Side-chain replacements in an antibody Fv directed at ClpS

The site on the Bacteroidota Clp protease adaptor ClpS posed a problem of mixed chemistry. Its helices and an adjoining loop placed aliphatic and aromatic side chains among charged ones, most of them acidic. Covering nonpolar surface is generally favorable, whereas stripping water from a charged group is costly unless a polar partner takes its place.

Target sequence: MIFYNSIKDYENPKRQYEEEVLVLEDTDDVYKLIVHNDDVHTFDYVIDSLVEICKHTLEQAEQCTILIHYKGKCTVKTGSMELLKPMHEKLISRELTSEIV

Starting Fv: VH: QVQLQQSGPRLVRPSQTLSLTCAISGDSISKTLNLWSWIRQSPSRGLEWLGRTLVHNPESNDYAVSVKSRITVNPDTSRNQFTLQLNSVTPEDTALYYCARIEPLRDSPGYSGFQYWGQGTLVTVSS VL: QSALTQPASVSGSPGQSITISCTGTSSDIGGYNYVNWYQQHPDKAPKVLLYEVSKRASGVSSRFSGSKSGNTASLTISGLQAEDQADYHCSSLDSSGLTVFGGGTKLTVL

Modelled complex:
């Protein structure tokens, strides 16, 4: 997972090269963006981040925030690496602990 | 004002199931940030947390290890209440049972503690 | 057996200060700042006094203060009054994020 973009750093021509080699893996995968509890950020901070970055409704962000806090983590979005990578980077920039799996 | 009102039997026979209900008034159990718990108290063990419901994800409820094989906490959003079910009781389950609410602090990562408690239900398990 | 250890009883005279300890491990009290203290009068439900180690709940007198050092949290009651005679309970989260209580302390005001 960590290496998604390392093999696809080229523009459209890279997409042609890499898809011909790895096409089955990339086209079938649905990734999960996970946020982990850190015991540092307030509930409101996490909720606001999920609404702004992951486009949660308020209710969805609240439910995920409860899971993050009481169960240690929550999947906050699923989708392609193209969708999730910018969200992940924004969560990291907010000093939240996230990963794509 | 938020009030937690308990109901249920006060005498239960060994091997039977203890069932208690906690009805909420003054607020909705459906608010996602509050967690609803059962706690019991006995002279020999003091306060003992039994479990909590994650109302919108009850399959992920948390239960104390000591009772995990016998306990279920069920939210009922349509009746604004939640229940305790403790199976296969013994005299060691004799205790004063409370329902309680814990809520997160909105301006810190911590917890306010159990700020709201039911009135308590003394349950005796005996023949 | 309680996960957190409190003295079974403490006593003090009106106007004095007393401290009630709550000792756990590095996996609960030592690892988190989620210590709460509850006061319980006879035949009543517990009432939260302090949360997050030292923060007072709404309406709680400044005579009640809390602290933590290593694996031990402390509740200090200054200027003891007759109405402070009650049971006191501490709580924390365990290593799994679940609530655990101390065994309780009976405070007698002589």
């Amino acid at each position: 997972m960590i290496f998604y973009n390392s093999i696809k750093d080229y523009e459209n021509p890279k997409r042609q090269y890499e898809e011909e080699v790895l096409v089955l893996e990339d086209t079938d995968d649905v990734y999960k963006l996970i946020v982990h509890n850190d015991d540092v950020h307030t509930f409101d901070y996490v909720i606001d981040s999920l609404v702004e970055i992951c486009k949660h409704t308020l209710e969805q962000a609240e439910q995920c925030t409860i899971l993050i806090h009481y169960k240690g983590k929550c999947t906050v979005k699923t989708g392609s690496m193209e969708l999730l990578k910018p969200m992940h980077e924004k969560l990291i920039s907010r000093e939240l602990t996230s990963e794509i799996v | 004002q938020v009030q937690l009102q308990q109901s249920g039997p006060r005498l239960v026979r060994p091997s039977q199931t203890l069932s208690l209900t906690c009805a909420i008034s003054g607020d909705s159990i459906s608010k996602t940030l509050n967690l609803w718990s059962w706690i019991r108290q006995s002279p020999s063990r003091g306060l003992e947390w039994l479990g909590r419901t994650l109302v919108h994800n009850p399959e992920s409820n948390d239960y104390a290890v000591s009772v995990k094989s016998r306990i279920t906490v069920n939210p009922d959003t349509s009746r604004n209440q939640f229940t305790l079910q403790l199976n296969s009781v013994t005299p060691e389950d004799t205790a004063l049972y409370y329902c309680a609410r814990i809520e997160p602090l909105r301006d810190s990562p911590g917890y306010s503690g159990f700020q709201y408690w039911g009135q308590g239900t003394l349950v005796t398990v005996s023949s | 057996q309680s996960a957190l250890t409190q003295p079974a009883s403490v006593s003090g005279s009106p106007g004095q200060s007393i401290t009630i300890s709550c000792t756990g491990t590095s996996s609960d009290i030592g690892g988190y700042n989620y210590v709460n203290w509850y006061q319980q009068h006879p035949d009543k439900a517990p009432k939260v006094l302090l949360y997050e180690v030292s923060k007072r709940a709404s309406g709680v007198s400044s005579r009640f203060s809390g602290s933590k050092s290593g694996n031990t949290a402390s509740l200090t009651i200054s200027g003891l009054q007759a109405e402070d005679q009650a049971d006191y309970h501490c709580s924390s989260l365990d290593s799994s994020g679940l609530t655990v209580f101390g065994g309780g302390t009976k405070l007698t005001v002589l």

HC and LC mark residues of the antibody's heavy and light chains, numbered sequentially along each chain rather than by an antibody convention; residues without a prefix belong to ClpS. All structures and binding effects were computed, and experiments would be needed to confirm them.

Round 1. With HC L33Y, predicted affinity fell relative to the starting design. The leucine, in CDR-H1, had rested against I47, E62 and I66 of the target, and the variant could not be placed with confidence. Tyrosine may have been too bulky for this largely aliphatic patch.

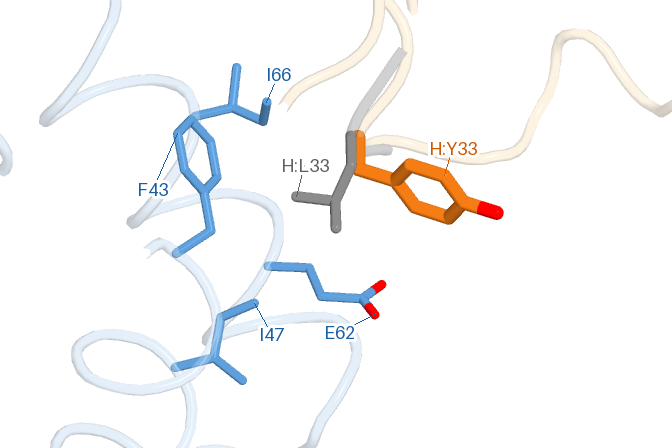
HC L33Y laid onto the earlier pose near F43, I47, E62 and I66, with the old side chain gray, the new one orange and target residues blue. In every panel, a dashed line is a polar contact in that particular model; the description keeps to bonds found in a majority of the models.

Round 2. LC Y34K, also made in the starting design, lowered predicted affinity. This CDR-L1 tyrosine had both lain against D39 and hydrogen-bonded to it. Lysine could in principle pair with aspartate, but no reliable pose emerged, suggesting that a flexible cation was a poor substitute for the ring and its hydroxyl.

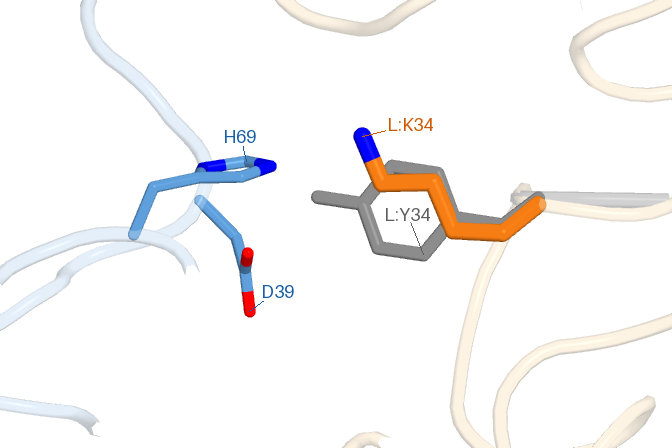
LC Y34K superimposed on the earlier pose, beside target D39 and H69.

Round 3. HC L54Y, HC S60T and HC L105V were introduced together, and predicted affinity rose sharply. In CDR-H2, HC L54 had only grazed I66 and L67, whereas the tyrosine lay across I66, L67, Y70 and K71. HC T60 kept the backbone hydrogen bond to K71, and HC V105 in CDR-H3, like the leucine, hardly reached F43. Nearby, HC L35 gained contact with I66 and HC N57 lost contact with L67. The broad aromatic contact was the likeliest source of the gain, although it was not tested alone. This variant became the best design so far.

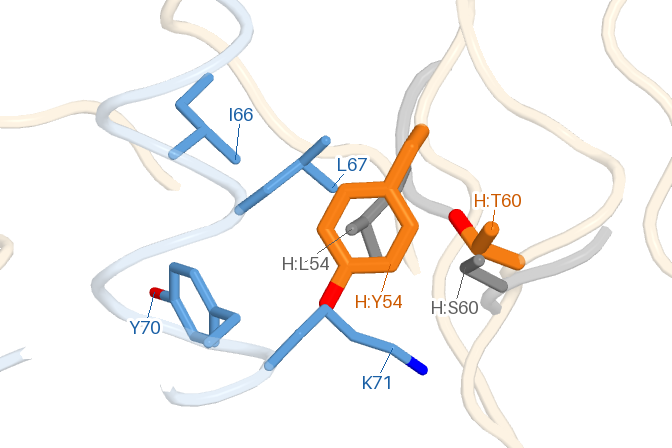
HC L54Y and HC S60T with target I66, L67, Y70 and K71.

Round 4. Combining HC T32Y, HC Y54E and HC R106Y caused a steep fall in predicted affinity. HC T32 in CDR-H1 had hydrogen-bonded to E62, HC Y54 had covered the patch around L67, and HC R106 in CDR-H3 had formed a salt bridge with D44. No dependable pose was obtained. Losing any of these interactions could have contributed, as could placing a carboxylate against nonpolar surface.

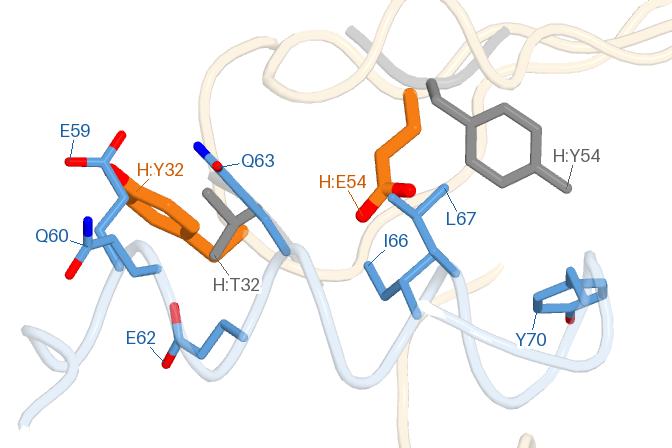
HC T32Y and HC Y54E laid onto the earlier pose, near target E59, E62, Q63, I66, L67 and Y70.

Round 5. Predicted affinity rose when HC T60S restored the original serine. Both residues made the same backbone hydrogen bond to K71, while elsewhere HC T32 traded its E59 contact and E62 hydrogen bond for packing against E62. These contacts did not explain the gain. The serine was kept, leaving HC L54Y and HC L105V as the only replacements in the best design so far.

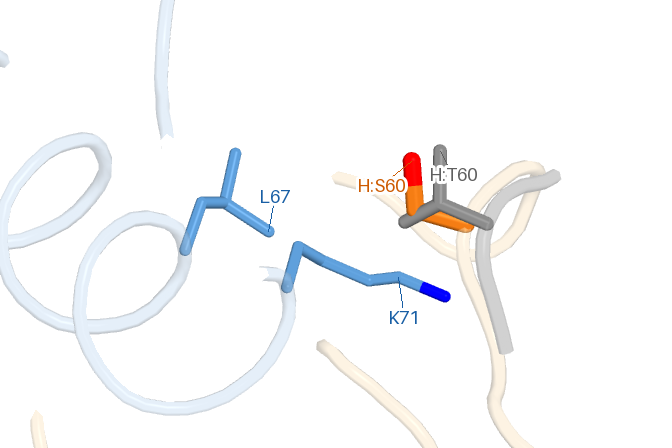
HC T60S beside target L67 and K71.

Round 6. A variant carrying HC T32K, HC P104V and HC R106Y showed a large fall in predicted affinity. Previously, the threonine had touched E62 and Q63, the CDR-H3 proline had sat against F43, and the arginine had formed salt bridges with both D44 and E62. The new complex could not be modelled confidently. HC R106Y was shared with round 4, which cast suspicion on the loss of the arginine without isolating it.

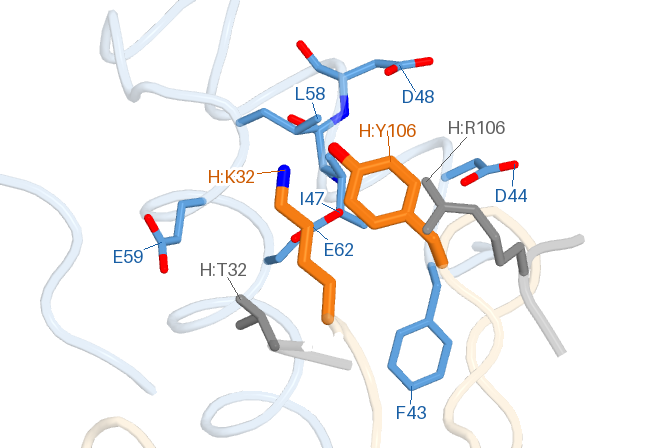
HC R106Y and HC T32K overlaid on the earlier pose, with target F43, D44, I47, E59 and E62.

Round 7. After HC H56Y, HC P109H and HC Y111F, predicted affinity fell. HC Y56 preserved the CDR-H2 contact with Q63, and HC F111 in CDR-H3 added I66 to the tyrosine's contacts with F43, H69 and Y70. HC P109 had lain against D39 and V40, with a backbone hydrogen bond to H69; histidine kept only D39, bonding to its backbone. The salt bridge from HC R106 to E62 also disappeared. These losses may have outweighed the additions, but no single replacement could be blamed.

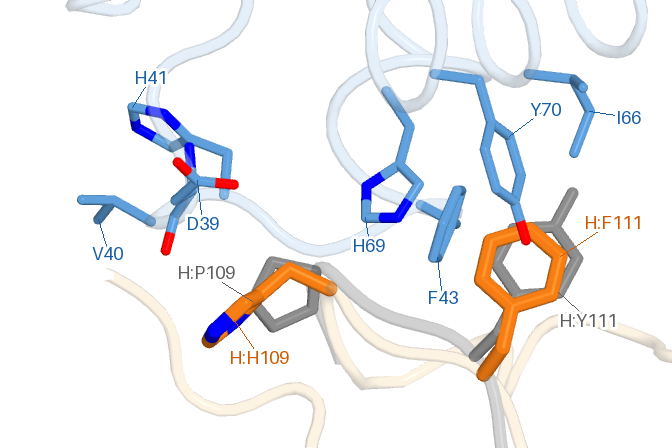
HC P109H and HC Y111F among target D39, V40, F43, I66, H69 and Y70.

Round 8. On its own, HC P109Y reduced predicted affinity. Tyrosine retained the contacts with D39 and V40 and the backbone bond to H69, although LC L93 in CDR-L3 no longer touched H69. With so little changed locally, the cost may have come from losing proline's restraint on the loop.

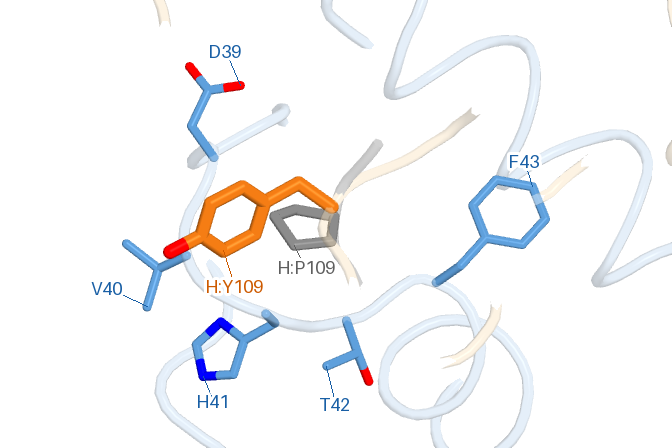
HC P109Y alongside target residues D39 to F43.

Round 9. HC P109R led to a fall in predicted affinity. Arginine contacted D39, V40 and H41 and formed both a salt bridge with D39 and a hydrogen bond to its backbone, but the bond to H69 was lost. Added contacts and a complementary charge were therefore not enough, consistent with a conformational role for the proline, which was retained.

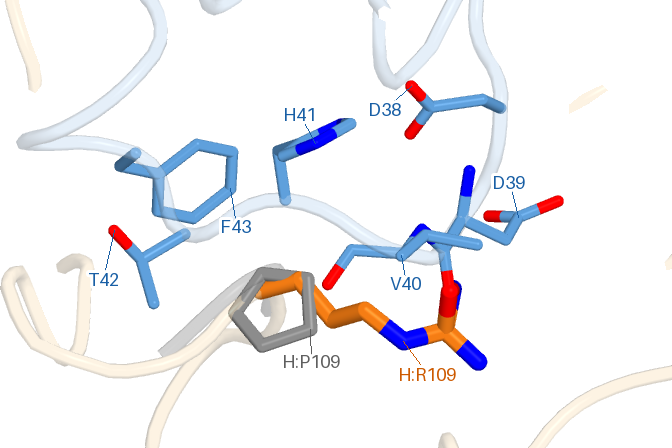
HC P109R near target D39, V40 and H41, with the earlier binder laid onto the new pose.

Round 10. The CDR-H3 replacement HC G110F sent predicted affinity sharply down. Glycine had only brushed F43 and H69, and phenylalanine scarcely reached Y70. The pose shifted, separating HC L35 and HC Y54 from I66 and HC R52 from Y70, while new contacts formed with E59 and Q63. Glycine probably allowed a close approach or a backbone shape that the large residue could not.

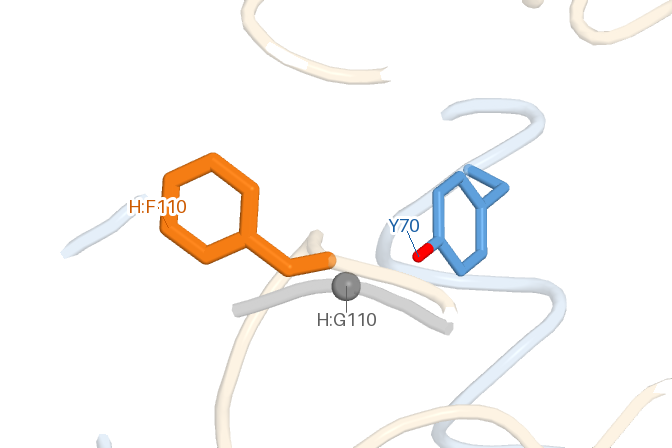
HC G110F and target Y70, with the earlier binder superimposed on the new pose.

Round 11. When HC P104L, HC P109F and HC Y111F were combined, predicted affinity fell steeply. HC L104 reached I66 as well as F43. HC F109 lay against V40, H41 and T42, giving up D39 and the bond to H69, while HC F111 kept only Y70 and HC L33 lost I66. Removing two prolines may have altered the shape of CDR-H3, though the individual effects were not separated.

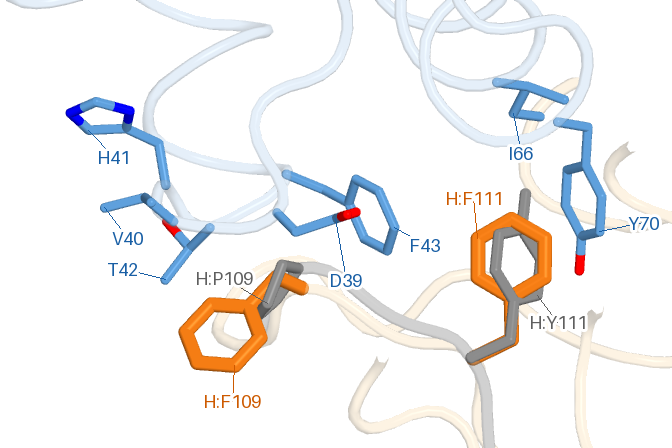
HC P109F and HC Y111F with target D39 to F43, I66 and Y70.

Round 12. HC S112D raised predicted affinity. Neither residue at this CDR-H3 position made a lasting contact with the target. Elsewhere, HC T32 regained its E59 contact and E62 hydrogen bond in place of packing against E62, and HC Y111 loosened from F43 and H69. The contacts offered no clear explanation, although an indirect effect on the loop was possible. The aspartate was carried forward in the best design so far.

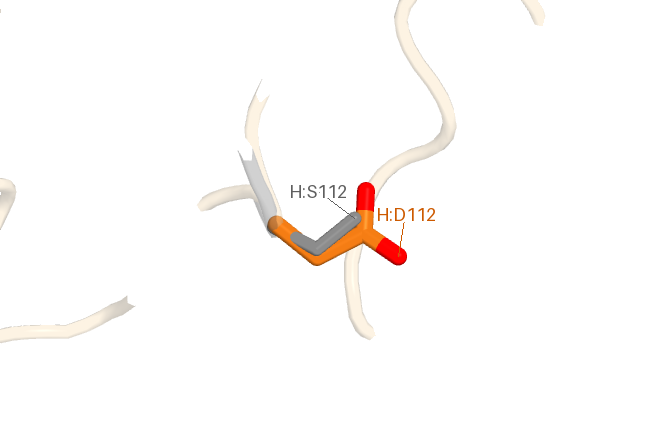
HC S112D, with no target residue close enough to be drawn.

Round 13. Predicted affinity fell with HC S108Y. This CDR-H3 serine had shared a backbone-to-backbone hydrogen bond with F43, whereas tyrosine made only glancing contact with T42 and F43. The neighboring bond from HC P109 to H69 was also lost, suggesting that the ring disturbed the fit of the loop's backbone.

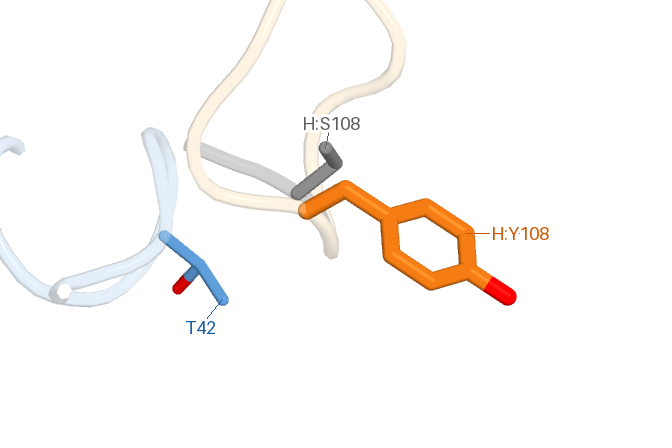
HC S108Y beside target T42.

Round 14. HC R52F produced a large fall in predicted affinity. The CDR-H2 arginine had rested against Y70, but phenylalanine found no stable partner and the antibody adopted a different pose. The arginine's reach or charge may have helped to orient the interface.

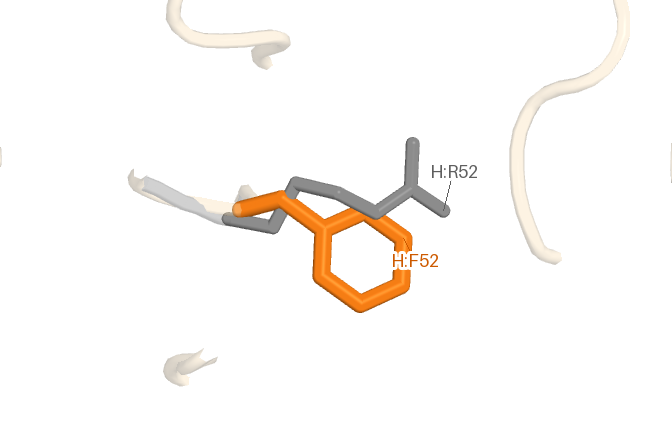
HC R52F with the earlier binder laid onto the new pose and no target residue near enough to show.

Round 15. HC Y111F alone left predicted affinity essentially unchanged. Tyrosine had only skimmed H69 and Y70, whereas phenylalanine settled against both and against F43. That gain may have been offset elsewhere, since HC T32 lost its hydrogen bond to E62 and HC D62 its packing against K71. The best design so far kept its tyrosine.

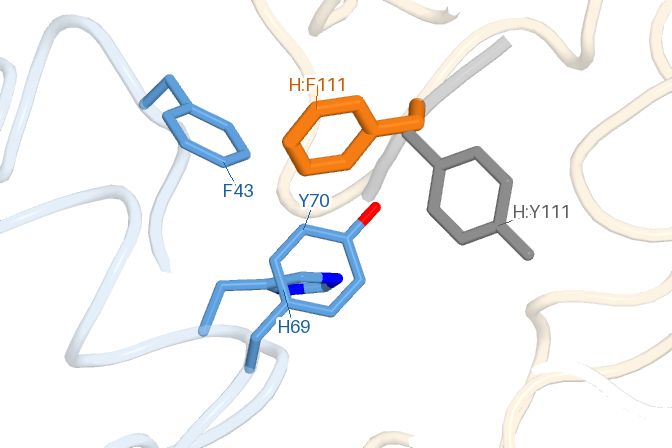
HC Y111F with target F43, H69 and Y70.

The best design overall was that of round 12, which differed from the start by HC L54Y, HC L105V and HC S112D. Its predicted affinity was far higher than that of the starting Fv, and its interface was modelled with moderate confidence.

Final Fv: VH: QVQLQQSGPRLVRPSQTLSLTCAISGDSISKTLNLWSWIRQSPSRGLEWLGRTYVHNPESNDYAVSVKSRITVNPDTSRNQFTLQLNSVTPEDTALYYCARIEPVRDSPGYDGFQYWGQGTLVTVSS VL: QSALTQPASVSGSPGQSITISCTGTSSDIGGYNYVNWYQQHPDKAPKVLLYEVSKRASGVSSRFSGSKSGNTASLTISGLQAEDQADYHCSSLDSSGLTVFGGGTKLTVL

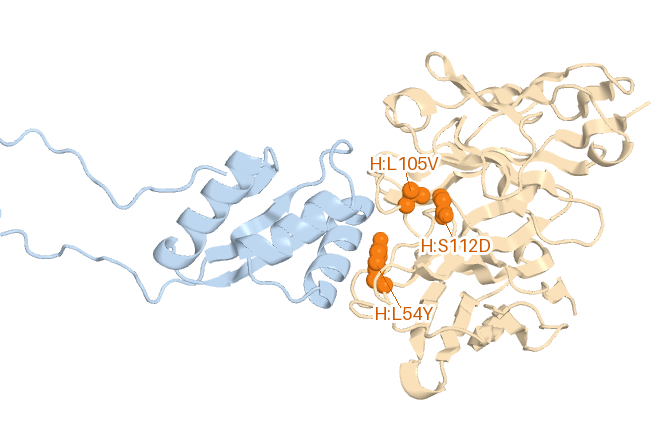
The final complex, with ClpS pale blue, the Fv pale orange and side chains that differ from the start as orange spheres.

Taken together, the predictions favored broad coverage of the target's helical patch at I66, L67, Y70 and K71. This came from an aromatic HC Y54, introduced alongside HC V105, with aliphatic HC L33 and HC L35 and with HC R52 against Y70. The surrounding charges had polar partners: HC R106 for D44 and E62, HC T32 for E62, LC Y34 for D39, and framework HC D62 for K71. In CDR-H3, the predictions preferred small or conformationally distinctive residues at HC S108, HC P109 and HC G110, along with HC D112 outside the direct interface. HC P104 lay against F43, and HC position 111 accepted tyrosine or phenylalanine. They disfavored added bulk at HC positions 33 and 108 to 110, phenylalanine in place of HC R52, and cations in place of LC Y34 or HC P109, despite the nearby acidic D39.